# Mutating a minibinder against VirK

The target is the VirK protein of Legionellaceae, or possibly one domain of it. Its binding site is built from strands and loops, and combines hydrophobic side chains with charged and polar ones.

Target sequence: MRIWLLMAVGGVLLLSLNQTHALNNSNILVNFSQLVQAIENGDNVRAIIHFDNCLVKESASQTQKERRLEGATTRFNFTHFFHAQEKINDQLIDTVTTSMKIFIERPSGELLTFSGRLSVFEDNTATLHLDFFNPILHKHQLVLDWLCTISNGEDDNGLVLFNFF

The binder is a helical miniprotein of 91 residues.

Starting sequence: SVSHEFLLDLQIYFFIQSLSDVAAYARRKGLDPYDVLEAMKEALDDPEFRRELVAFNNRYGNQGDPPWTDDDAVRRFRNYREDLRIFLASQ

This is the structural model for those sequences.
Amino acid sequence: MRIWLLMAVGGVLLLSLNQTHALNNSNILVNFSQLVQAIENGDNVRAIIHFDNCLVKESASQTQKERRLEGATTRFNFTHFFHAQEKINDQLIDTVTTSMKIFIERPSGELLTFSGRLSVFEDNTATLHLDFFNPILHKHQLVLDWLCTISNGEDDNGLVLFNFF
Amino acid sequence: SVSHEFLLDLQIYFFIQSLSDVAAYARRKGLDPYDVLEAMKEALDDPEFRRELVAFNNRYGNQGDPPWTDDDAVRRFRNYREDLRIFLASQ
């Protein structure tokens, strides 16, 4: 019996071959304006968030912003999105928001809801709100807020946007 | 050799990653996932870890809920350990 190996993200990244002056990947959206144009055109846009390249927003002035989740990622799509100006610090900021909510049953039988909300702002920053809630105990198990920046594909920024058209 | 900081951070992985990814993360840190299970069990007997665990849960889980009790925090952490144990046994 032959088993198809699911290829993890382990392909050789050859895009940094010297000899080109262009650093753009044509499938990578490098700023907020490109994101807006792509999703409003109906393109299939996906986000990959590299948590070890984002900052944890501290809910108290403790060490959380220094906790790095080495190699951890999550993914969002923009199938359902909201594009609007949001009032932040008395300024209207152009914003794209997408969210997901799923129901999880743990192996131990514990029931959780996972809620994720990704908001991307016109200054190329983004916030990711993650909330794991136990509906039986009516208790939030984990709430994390991340501050990320859109990557241009050649930097260490944690939010990478791919256009799969 | 398994630090309290690692075990506290591991809780985040239980939520944002699959149990397969949790086990893989332990291995990337040079840890056998079964040694992590034992470290989790031993940490629950340490009063200092229990205090750190409650503080962790209240920092990141208290969104208008009553504060986490010692017993609730311990039960949650024991459930994480059981989830990982079940996953490893199924491989």

All structures and binding outcomes described here are computed predictions, not laboratory measurements. Each design is made from the best one so far, called the parent, and compared with it.

## Phe15 to Trp

Mutating binder Phe15 to Trp is computed to be unfavorable. In the parent, this helix 1 side chain sits among target Leu112, Phe132, Gln141 and Leu142. The mutant has no reliably predicted placement, perhaps because the larger indole does not fit this mostly hydrophobic patch.

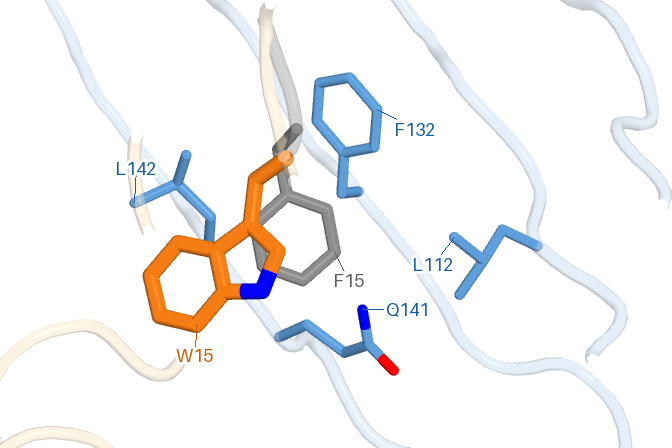
Phe15 to Trp, with the old side chain in gray, the new in orange, and target Leu112, Phe132, Gln141 and Leu142 in blue. Only one of the repeated predictions is pictured each time, with dashes for its possible hydrogen bonds; the text follows the consensus of the predictions, so the two can differ.

## Ile86 to Val

Shortening binder Ile86 to Val is predicted to be unfavorable. The isoleucine, in helix 5, rests against target Pro107. Valine may reach that ring less well, but the mutant complex is too uncertain to confirm this.

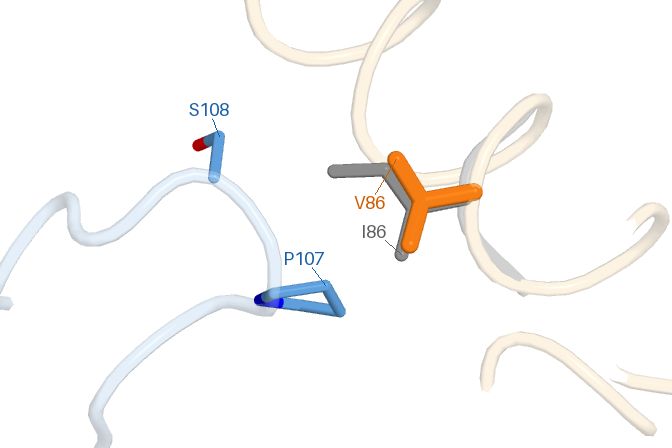
Ile86 to Val, overlaid on the parent's pose, with target Pro107 and Ser108.

## Trp68 to Lys and Asp72 to Pro

Together, binder Trp68 to Lys and Asp72 to Pro are computed to be unfavorable. The loop tryptophan lies against target Lys139 and Gln141, while the helix 5 aspartate only grazes that lysine. No dependable pose emerges. The added positive charge could be repelled, or proline could disturb the helix, and this design cannot separate the two.

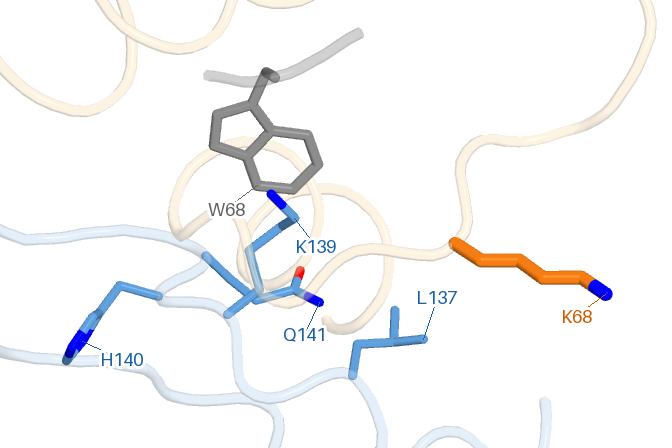
Trp68 to Lys, overlaid on the parent's pose, with target Leu137, Lys139, His140 and Gln141.

## Asp72 to Glu

Changing binder Asp72 to Glu is computed to be favorable. A marginal contact with target Lys139 becomes a salt bridge, probably because the extra methylene brings the carboxylate within reach. Binder Asp9 loses its packing against target Arg67, but the design becomes the parent.

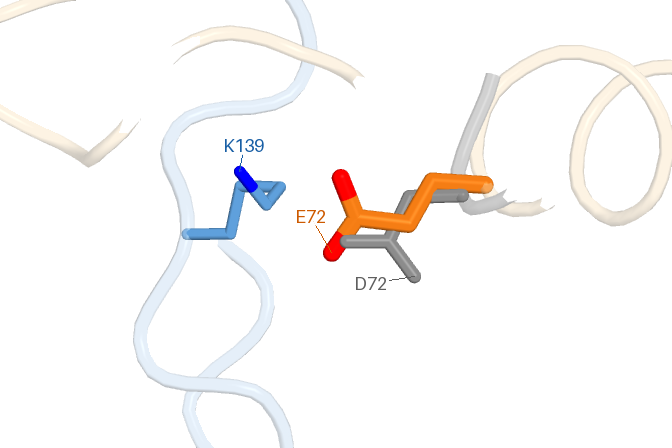
Asp72 to Glu beside target Lys139.

## Gly61 to Tyr

For binder Gly61 to Tyr, the prediction is unfavorable. This loop glycine skims the target strand from His140 to Val143, and the mutant cannot be placed with confidence. There may be no room for a ring, or the loop may need glycine's backbone flexibility.

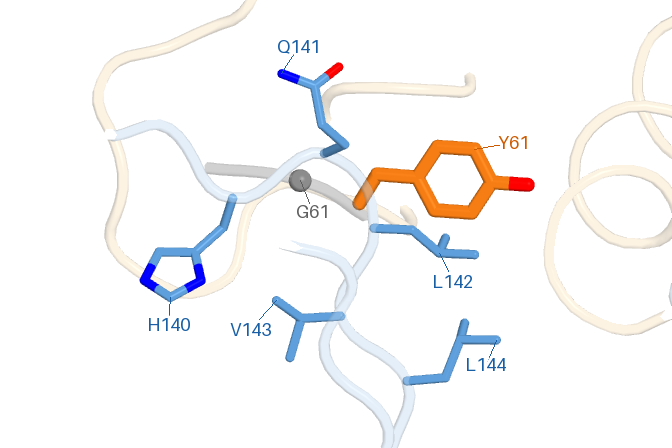
Gly61 to Tyr with target His140 through Leu144.

## Phe15 to Leu

Replacing binder Phe15 with Leu is computed to be strongly favorable. Leucine keeps the contacts with target Phe132 and Leu142 and gives up those with Leu112 and Gln141. Elsewhere, binder Trp68 now meets target Leu137, and binder Tyr80 hydrogen-bonds to target Gln141. Given the tryptophan result, a plausible inference is that a less bulky hydrophobic residue lets the surrounding interface settle. Leu15 is carried forward.

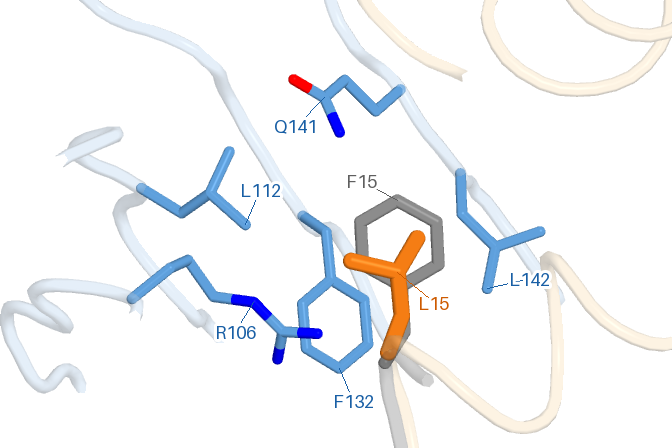
Phe15 to Leu among target Arg106, Leu112, Phe132, Gln141 and Leu142.

## Lys41 to Glu

Binder Lys41 to Glu is predicted to be about neutral. Neither side chain at this helix 3 position makes steady contact with the target, which may explain why charge reversal is tolerated. Some helix 1 contacts shift, and the parent is retained.

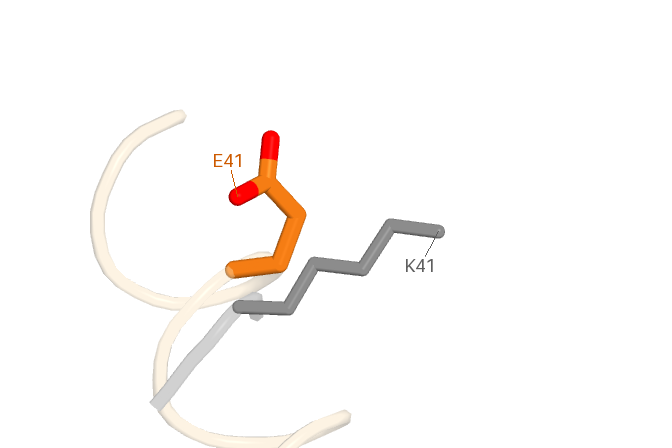
Lys41 to Glu, with no target residue near enough to draw.

## Arg28 to Asp

Mutating binder Arg28 to Asp leaves computed binding about unchanged. In the parent, this helix 2 arginine only brushes target Glu70, and aspartate has no steady partner, so there is apparently little to lose. Arg28 stays.

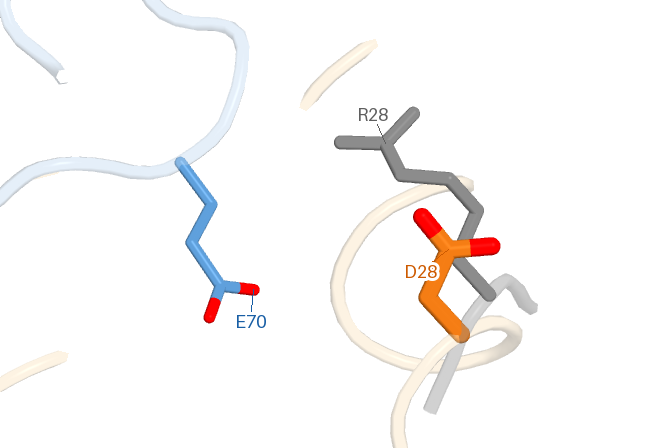
Arg28 to Asp near target Glu70.

## Trp68 to Gln

Binder Trp68 to Gln is computed to be strongly unfavorable. The indole spans target Leu137, Lys139 and Gln141, and without it the binder's placement becomes uncertain. This single mutation suggests that the broad aromatic surface matters, consistent with the earlier design carrying lysine here.

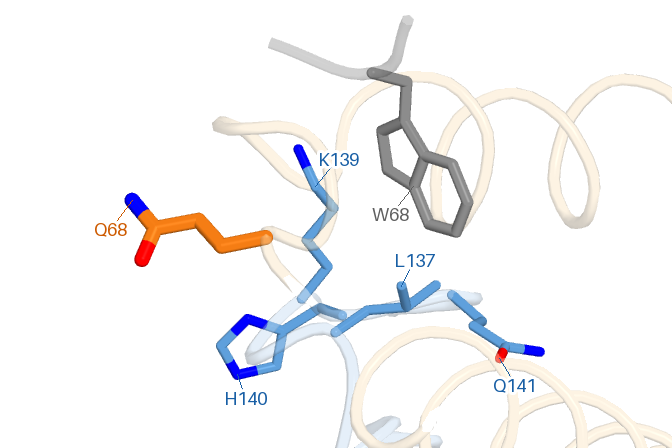
Trp68 to Gln, overlaid on the parent's pose, with target Leu137, Lys139, His140 and Gln141.

## Asn62 to Ser and Arg76 to Val

Combining binder Asn62 to Ser with Arg76 to Val is computed to be favorable. The loop serine touches target His140, where asparagine has no steady contact. In helix 5, valine keeps arginine's packing against target Gln141 but loses its salt bridge to target Glu110.

Helix 1 also gains contacts, with binder Ile12, Leu15 and Ile16 reaching target Arg67, Gln141 and Leu142, respectively, although binder Tyr13 and Gln63 lose some packing. Neither mutation can be credited alone, and both enter the parent.

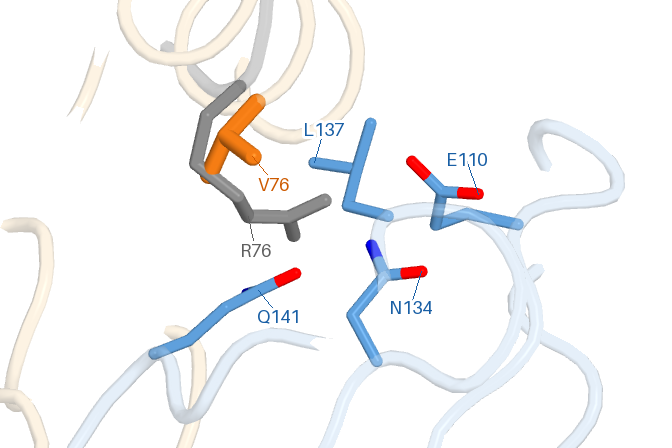
Arg76 to Val with target Glu110, Asn134, Leu137 and Gln141.

## Leu15 to Val and Ile16 to Arg

The prediction for binder Leu15 to Val with Ile16 to Arg is strongly unfavorable. Valine retains target Phe132 and Leu142 but loses Gln141. Arginine leaves isoleucine's partners, target Phe51, Phe132 and Leu142, and lies against Leu69 instead. A charged group probably suits that hydrophobic cluster poorly, though the shorter valine may contribute.

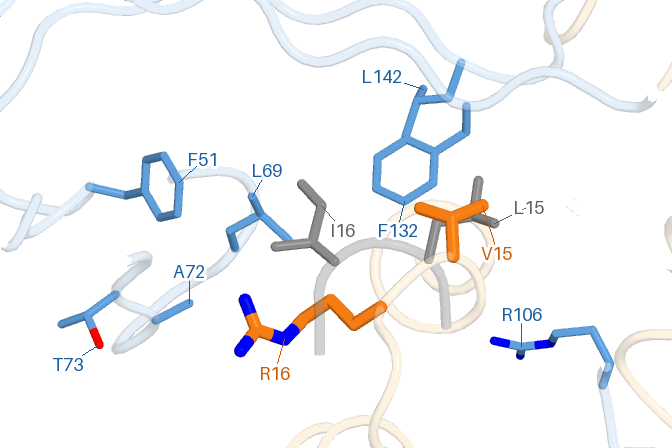
Leu15 to Val and Ile16 to Arg, with target residues including Phe51, Leu69, Phe132 and Leu142.

## Lys29 to Arg

Exchanging binder Lys29 for Arg is computed to be roughly neutral and is not kept. The helix 2 lysine makes only glancing contact with target Glu70, and arginine forms no lasting interaction.

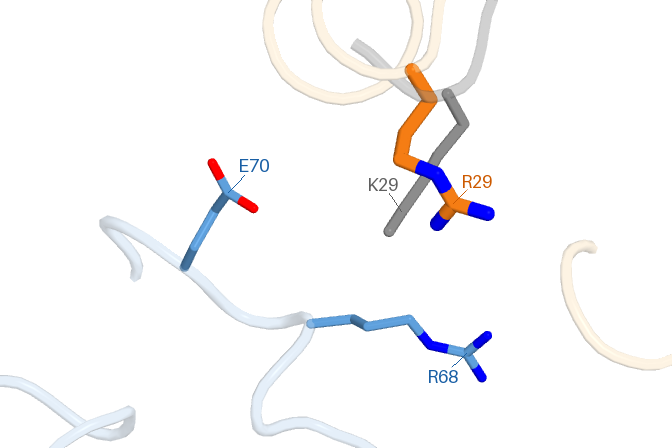
Lys29 to Arg near target Arg68 and Glu70.

## Ser62 to Arg and Ile86 to Arg

Binder Ser62 to Arg and Ile86 to Arg together make little predicted difference, so the parent stands. The arginines preserve the respective contacts with target His140 and Pro107. At position 86, arginine's long aliphatic stem may supply reach that valine lacks.

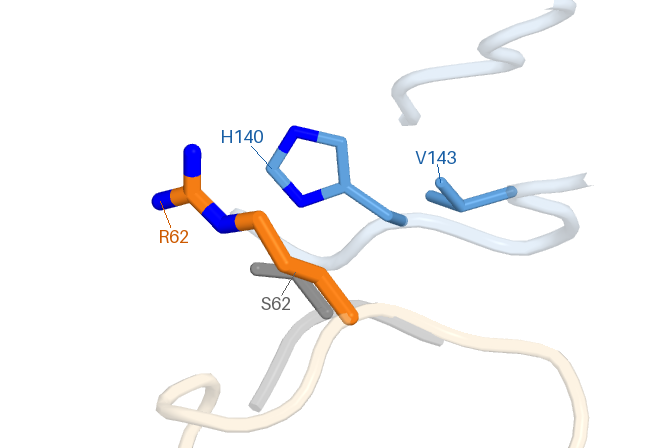
Ser62 to Arg with target His140 and Val143.

## Asp65 to Ala and Asp83 to Val

Pairing binder Asp65 to Ala with Asp83 to Val is computed to be strongly unfavorable. Alanine loses the loop aspartate's hydrogen bonds to target His140 and its packing there and at Lys139. In helix 5, valine still touches target Arg106 and Pro107, but cannot form aspartate's salt bridge to Arg106 or hydrogen bonds to target Ser108. Either polar loss could contribute.

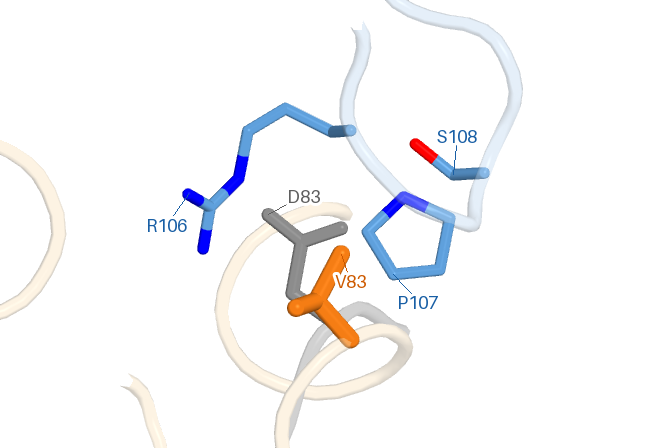
Asp83 to Val with target Arg106, Pro107 and Ser108.

## Gln63 to Tyr and Asp83 to Leu

Binder Gln63 to Tyr with Asp83 to Leu is predicted to be unfavorable. The loop tyrosine gains a contact with target Val143 that glutamine lacks. Leucine covers target Arg106, Pro107 and Ser108, but the salt bridge and hydrogen bonds again disappear. Packing seems a poor substitute for them, although the mutation is not isolated.

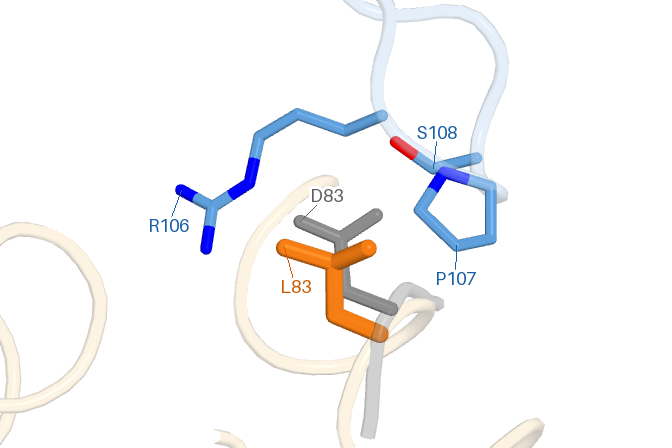
Asp83 to Leu with target Arg106, Pro107 and Ser108.

## Asp65 to Thr and Arg75 to Pro

Mutating binder Asp65 to Thr and Arg75 to Pro is computed to be about neutral, and neither is kept. Threonine loses the contacts with target Lys139 and His140. Proline, in helix 5, loses a salt bridge to target Glu110 and packing against Leu137. The contacts do not explain this tolerance, but it hints that Asp83 matters more to the binder than Asp65.

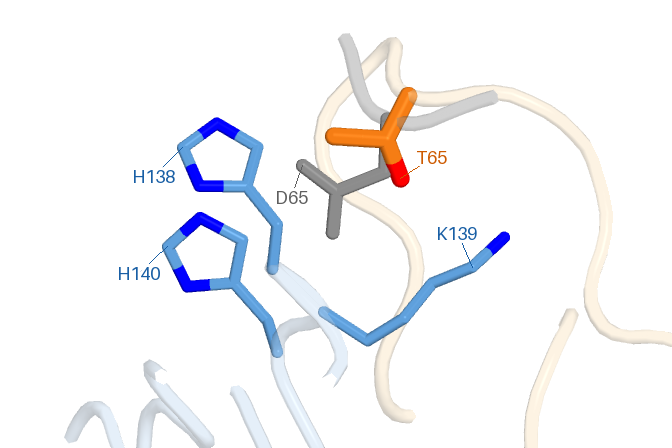
Asp65 to Thr with target His138, Lys139 and His140.

## Arg59 to Asn

With binder Arg59 changed to Asn, predicted binding is essentially level, and the parent remains. Neither residue at this helix 4 position steadily engages the target. The salt bridge from binder Arg75 to target Glu110 is again lost without evident cost.

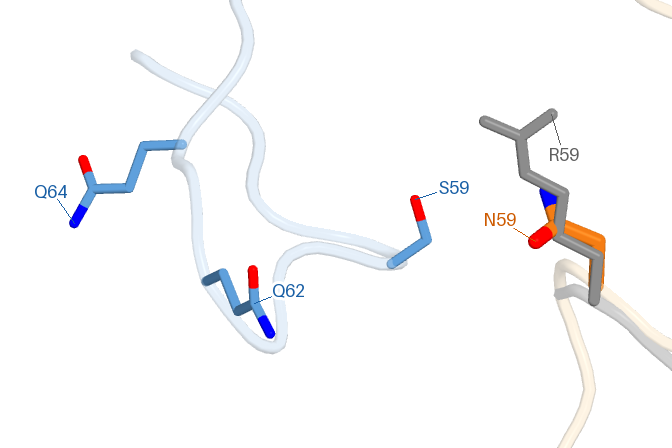
Arg59 to Asn with target Ser59, Gln62 and Gln64.

## The design with Leu15, Ser62, Glu72 and Val76

The best design carries Phe15 to Leu, Asn62 to Ser, Asp72 to Glu and Arg76 to Val. It is computed to be far more favorable than the start, and its interface is predicted with confidence.

Final sequence: SVSHEFLLDLQIYFLIQSLSDVAAYARRKGLDPYDVLEAMKEALDDPEFRRELVAFNNRYGSQGDPPWTDDEAVRVFRNYREDLRIFLASQ

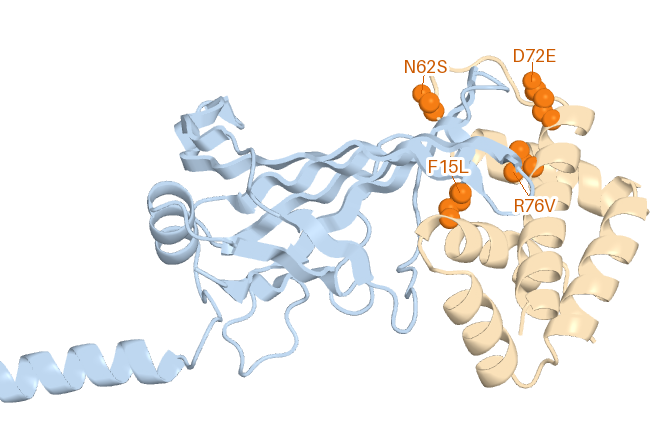
The whole final complex, with the target in pale blue, the binder in pale orange, and side chains that differ from the start as orange spheres.

## What VirK wants from a binder

The predictions favor hydrophobic residues at binder positions 12, 15 and 16, facing the target surface around Phe51, Leu69, Phe132 and Leu142. Leucine is preferred to an aromatic ring at 15. They also favor tryptophan at binder position 68, glutamate at 72 to reach target Lys139, and the pairing of serine at 62 with valine at 76. Binder position 86 appears to need enough length to meet target Pro107. Aspartate at 83 seems to suit target Arg106 and Ser108, though that evidence comes from double mutants.

The predictions argue against bulk at binder positions 15 and 61 and against polar replacements for Trp68. More tentatively, they disfavor charge at 16 and hydrophobic residues at 83. The mutations tried at binder positions 28, 29, 41 and 59 offer no clear computed gain.